# Replacements in a nanobody against a DUF493 protein

The target was a DUF493 domain-containing protein from Bacteroidota: MLSDEVKERLRQRLDQVHEWPSVYMFKFILEPDADRLEAVTALFPPEAERLRKYSTSGKYLSLTFTEVMMSAGDVVERYDRASAIPGLIVL

The starting nanobody, numbered sequentially along the chain, was: QLQLVESGGGLVQAGGSLRLSCTASGSTAAMGWFRQGPGKEREFVAYINWELGRIYYADSVKGRFTISRDNAKNTLYLQMNSLKSEDTAVYYCAATPEENFGLQVWGKGTRVTVSS

Nothing here was measured: all structures and outcomes are computed predictions.

## Y56→H

The binder's Y56 rested against target I89. With histidine in its place, the candidate was likely a poorer binder than the starting design, which remained the incumbent. The complex could not be modelled with confidence, so there were no reliable contacts to explain the drop.

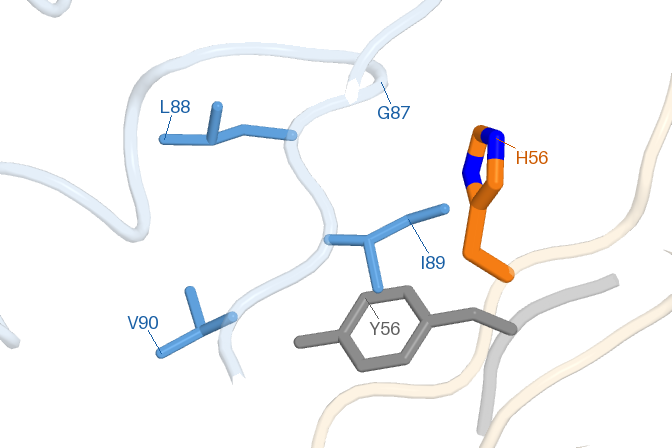
Y56→H with the old side chain in gray, the new one in orange, and target G87, L88, I89 and V90 in blue. Only one of the repeated predictions is pictured each time, with dashes for its possible hydrogen bonds; the text goes by what most predictions agree on, which may be fewer bonds.

## G102→N

The binder's G102 only grazed target Y24, M25 and K27. Replacing it with asparagine brought a large gain in predicted affinity, and this candidate became the incumbent.

N102 hydrogen-bonded to the backbone of target V23 and M25 and lay against Y24. Nearby, the binder's F101 and L103 gained backbone hydrogen bonds to target H18 and K27, respectively. An amide side chain can pair with a strand's exposed backbone groups, and doing so probably anchored the surrounding binder loop.

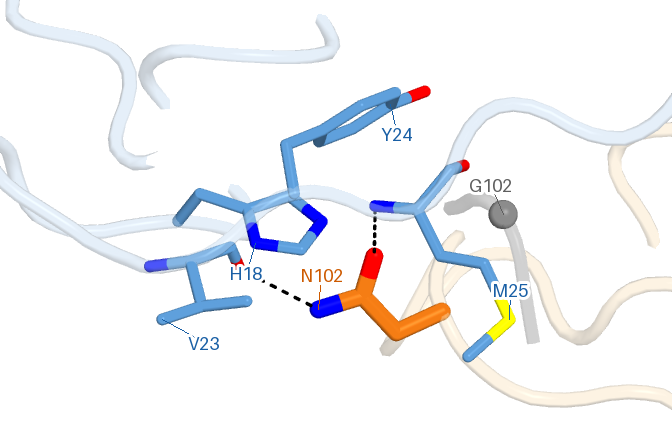
G102→N with target H18, V23, Y24 and M25.

## R54→A and E98→L

The binder's R54 brushed target M1, L2 and S83, while its E98 lay against target R13 and formed a salt bridge with it. The double replacement showed essentially unchanged predicted binding and was not kept.

A54 had no stable contact, and L98 still touched R13 but could not pair with its charge. The binder's E51 also formed a salt bridge with R13 in the incumbent, which may have cushioned the loss.

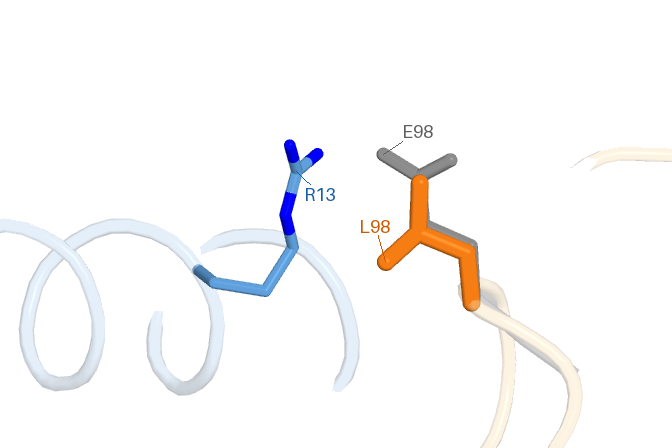
E98→L with target R13.

## E99→F

The binder's E99 made only glancing contact with target V17. With phenylalanine there, binding was predicted to deteriorate sharply, and the incumbent stayed.

F99 engaged V17 no better. Meanwhile, binder F101 lost its packing and backbone hydrogen bond with target H18, and binder L103 lost its bond to target K27. The ring seems to have disturbed the loop without finding a partner of its own.

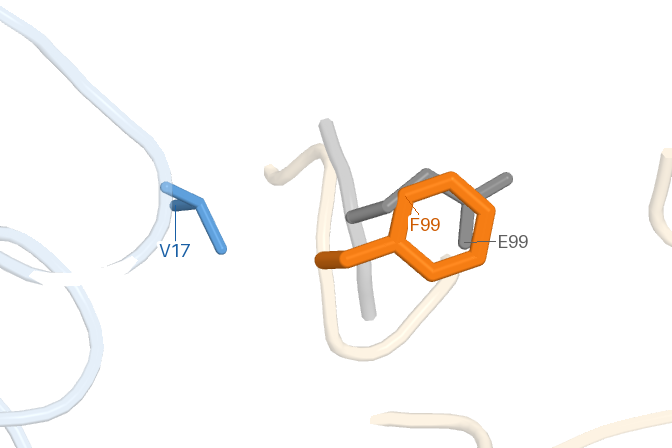
E99→F with target V17.

## Y47→V

The binder's Y47 sat against L91, the last residue of the target chain. The valine candidate was likely a far poorer binder than the incumbent and was set aside.

V47 touched target I89 and L91, and binder D59 gained a salt bridge with target K59. However, binder Y56 lost its hydrogen bond to the target's V90 backbone, and binder F101 came away from target V17 and H18. The smaller side chain may have changed how the whole nanobody was seated.

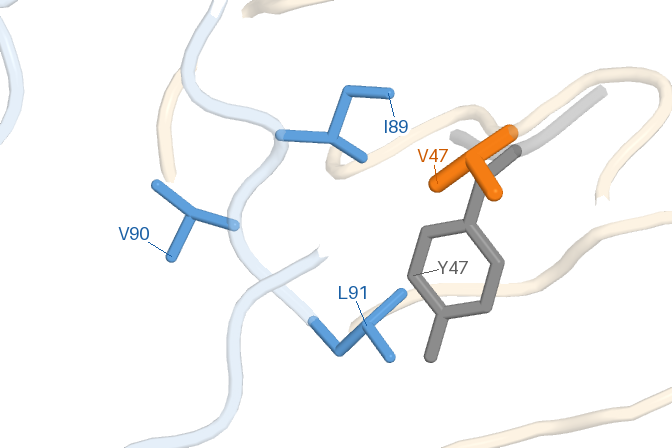
Y47→V with target I89, V90 and L91.

## Y47→K and T96→D

This candidate placed charges at the binder's Y47, which contacted target L91, and T96, which skimmed target K27. The result was a large loss of predicted affinity, and neither replacement was kept.

No dependable binding arrangement emerged. Lysine is a plausible misfit beside a hydrophobic stretch of the target, but its effect could not be separated from the aspartate's.

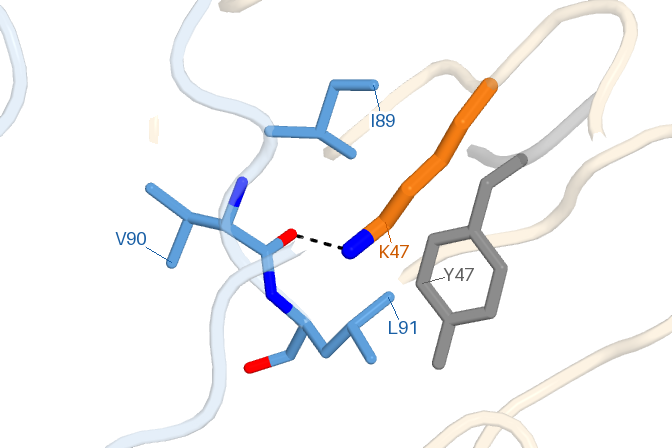
Y47→K with target I89, V90 and L91.

## E51→L

The binder's E51 lay along target R13 and paired with its charge. The leucine variant showed better predicted binding and became the incumbent, now carrying both N102 and L51.

L51 gave up the salt bridge but stayed against R13 and also reached L10 on the same target helix. A nonpolar side chain probably suited that leucine better, especially with binder E98 still present to balance the arginine.

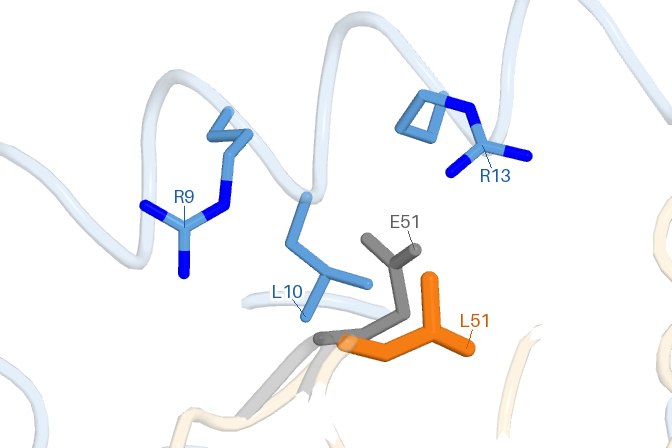
E51→L with target R9, L10 and R13.

## N49→W

The binder's N49 hydrogen-bonded to the backbone of target V90. With tryptophan there, modelled binding deteriorated greatly, so the asparagine stayed.

W49 instead leaned on target L91 and bonded to its backbone. Binder Y56 lost its own bond to V90, and the binder's F44 and F101 lost contact with target Y60 and H18, respectively. The bulky ring probably crowded a spot that a small amide had fitted neatly.

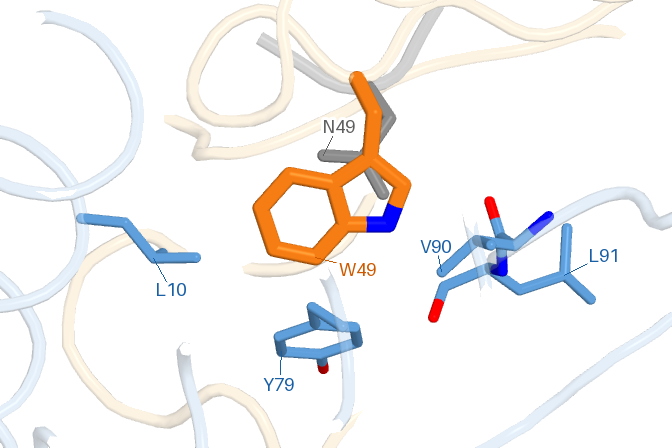
N49→W with target L10, Y79, V90 and L91.

## R54→A and F101→L

The binder's R54 lightly touched target M1, L2 and S83. Its F101 nestled among target R13, L14, V17, H18 and Y24, with backbone hydrogen bonds to H18 and K27. This candidate was likely a poorer binder than the incumbent and was dropped.

A54 made no lasting contact. L101 still reached L14, V17 and Y24, but lost the other packing and both hydrogen bonds. Leucine may have underfilled the space between helix and strand, although neither replacement was tried alone.

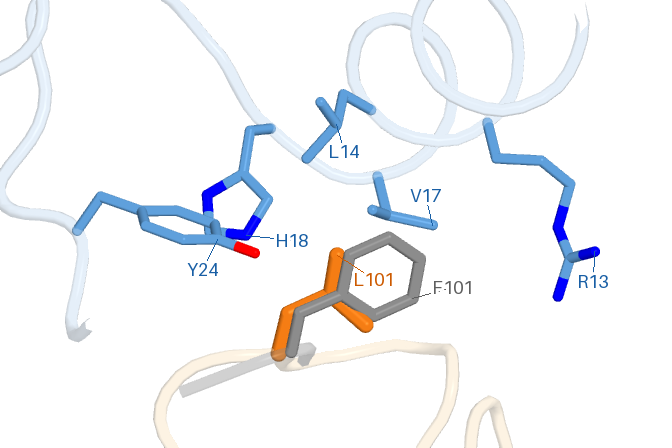
F101→L with target R13, L14, V17, H18 and Y24.

## Y56→W and N100→S

The binder's Y56 packed against target I89 and hydrogen-bonded to the V90 backbone, while its N100 grazed target V17 and H18. Together, the replacements caused a large loss of predicted affinity, and the incumbent held.

W56 touched target I89 and V90 but bonded to the backbone of L88 instead, and S100 met target Y24. Binder F101 traded target R13 and L14 for V23. That rearrangement may have been costly, but either replacement could have caused it.

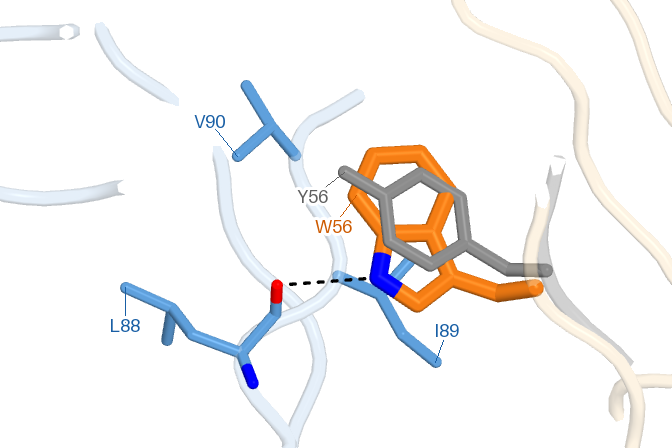
Y56→W with target L88, I89 and V90.

## E98→L

The binder's E98, which formed a salt bridge with target R13, was now replaced on its own. The variant showed poorer predicted binding and was not carried forward.

L98 offered R13 only packing. The same replacement had been tolerated alongside R54→A, when the binder still had E51. With leucine at 51, E98 was probably needed as the arginine's remaining acidic partner, though the difference at position 54 clouds the comparison.

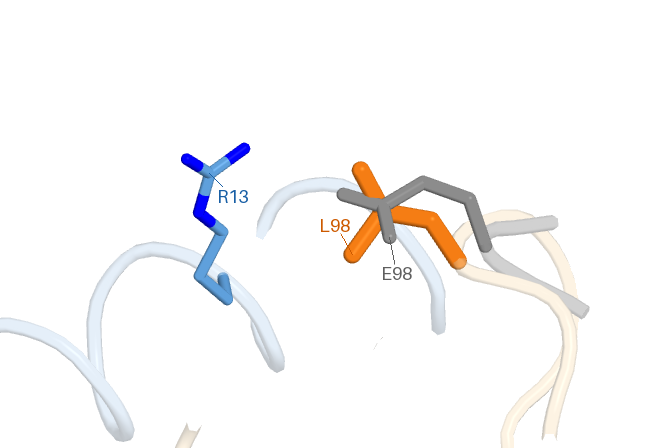
E98→L with target R13.

## L52→Y

The binder's L52 rested on target Y79 and V90. With tyrosine there, binding was expected to persist about unchanged, and the incumbent was retained.

Y52 kept both contacts, added target L2 and S83, and hydrogen-bonded to the backbone of Y79 and S83. Binder E41 also gained a salt bridge with target K53. The contacts do not explain why these additions brought no advantage.

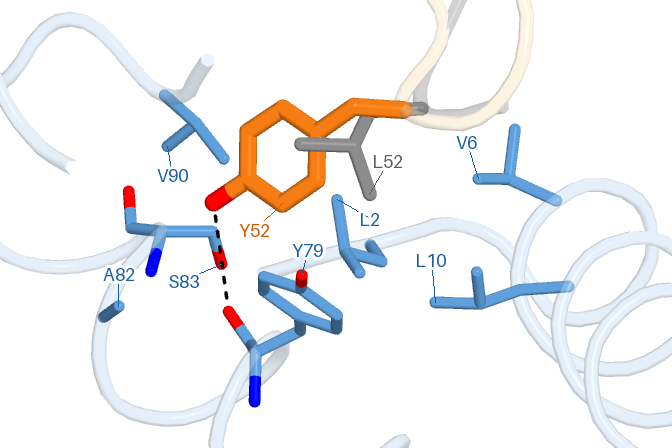
L52→Y with target L2, V6, L10, Y79, A82, S83 and V90.

## Y47→Q

Here glutamine replaced the binder's Y47, the ring beside target L91. The candidate was likely a much poorer binder than the incumbent and was discarded.

Q47 touched target I89 and bonded to the V90 backbone, but the nanobody shifted. Despite new contacts elsewhere, the binder's F44, L51 and Y56 left target I29, R13 and I89, respectively. As with valine, the result suggests that the tyrosine ring helped set the binder's orientation.

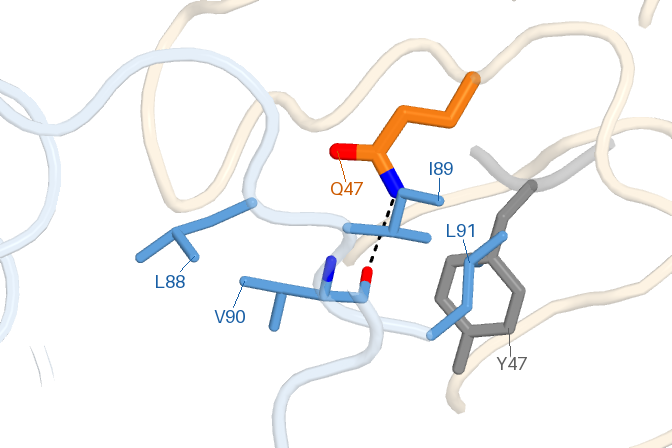
Y47→Q with target L88, I89, V90 and L91.

## L52→I and G53→D

The binder's L52 contacted target Y79 and V90, and its G53 scarcely reached target R9. The pair of replacements gave a gain in predicted affinity, and this candidate became the incumbent.

I52 kept leucine's partners and added target L2. D53 lay against target V6 and formed a salt bridge with R9. Binder N102 gained a backbone hydrogen bond to target K27, while binder L51 lost contact with target R13. Both the charge pairing and the extra packing could have helped, since neither replacement was isolated.

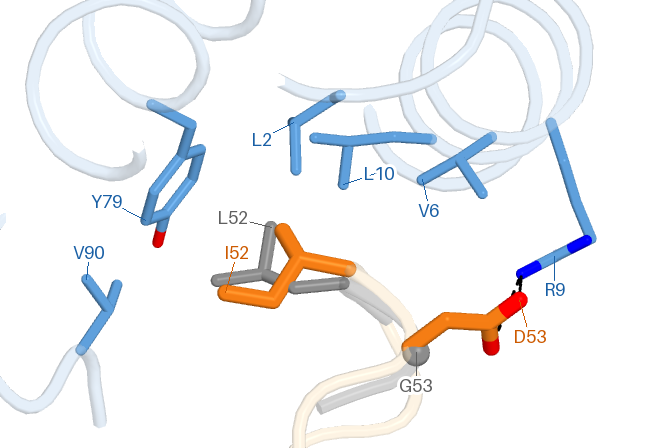
L52→I and G53→D with target L2, V6, R9, L10, Y79 and V90.

## N100→M and F101→S

The binder's N100 brushed target V17 and H18. Its F101 packed among target R13, L14, V17, H18 and Y24 and made backbone hydrogen bonds to H18 and K27. The double variant showed far poorer predicted binding and was not kept.

M100 reached target Y24, but S101 merely skimmed M25. Binder D53 lost its salt bridge with target R9, and binder N102 its bond to the target's V23 backbone. Removing the large hydrophobic ring is a plausible cause, though the methionine may have contributed.

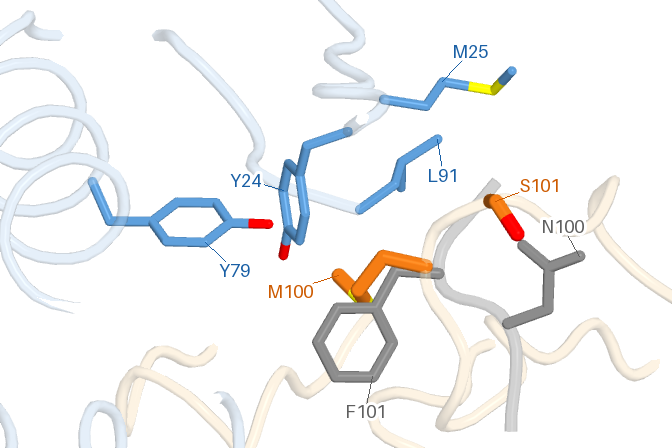
N100→M and F101→S, with the old binder laid onto the new pose, beside target Y24, M25, Y79 and L91.

## N100→H

This candidate changed only the binder's N100, with its faint contacts to target V17 and H18. Binding was predicted to deteriorate steeply, and the incumbent stayed.

H100 found no steady partner. Farther away, binder F44 lost target I29 and Y60, and binder E41 rearranged its hydrogen bonds along target S55 to S57. Asparagine may have supported the binder loop's shape, but the local contacts do not explain so large a loss.

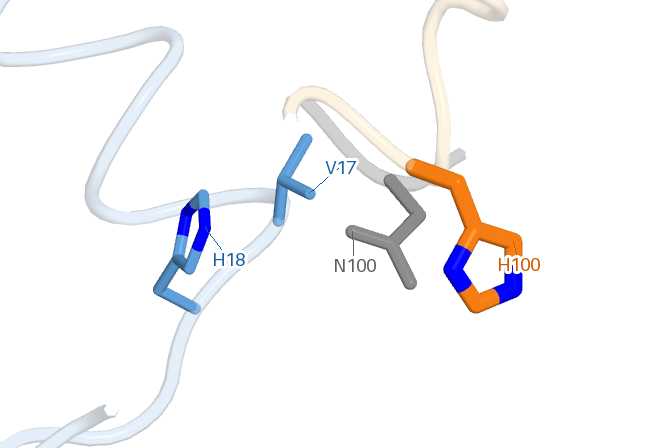
N100→H with target V17 and H18.

## The final design: E51→L, L52→I, G53→D and G102→N

The best design overall was predicted to bind far better than the start, with a confidently modelled interface.

Its sequence was: QLQLVESGGGLVQAGGSLRLSCTASGSTAAMGWFRQGPGKEREFVAYINWLIDRIYYADSVKGRFTISRDNAKNTLYLQMNSLKSEDTAVYYCAATPEENFNLQVWGKGTRVTVSS

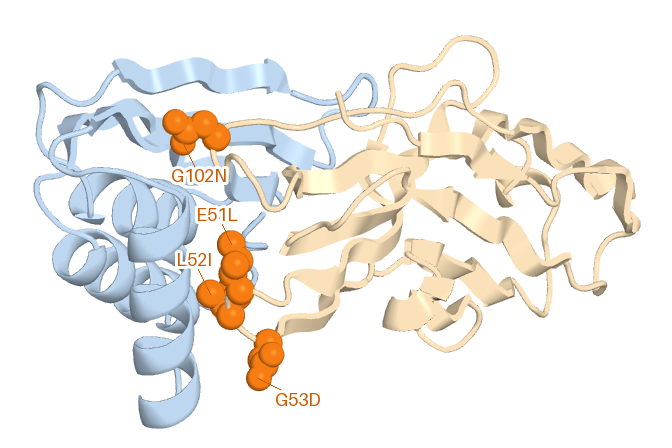
The final complex, with the target in pale blue, the binder in pale orange and the side chains that differ from the start as orange spheres.

## What this target wants from a binder

At the target's V23 to K27 strand, the predictions favored asparagine at binder position 102 to hydrogen-bond with the backbone. Beside it, they pointed to a large aromatic at 101, spanning target Y24 and the helix bearing L14 and V17.

Along that helix, they favored nonpolar side chains for nonpolar partners and an acid for each contacted arginine. Binder L51 met target L10, while binder D53 and E98 paired with target R9 and R13. Binder position 52, facing target Y79 and V90, accepted leucine, isoleucine or tyrosine.

Around the target's I89 to L91 tail, the preferred binder kept aromatic Y47 and Y56 and the small amide N49, with the latter two bonding to the V90 backbone. Binder F34 and F44 covered target I29 but were never varied.

The predictions argued against removing the rings at binder positions 47 and 101, adding bulk at 49, or leaving target R13 without an acidic partner. They also favored keeping binder E99 and N100, where aromatic replacements were costly even though the originals hardly met the target. New contacts were of little use when they came at the expense of these anchors.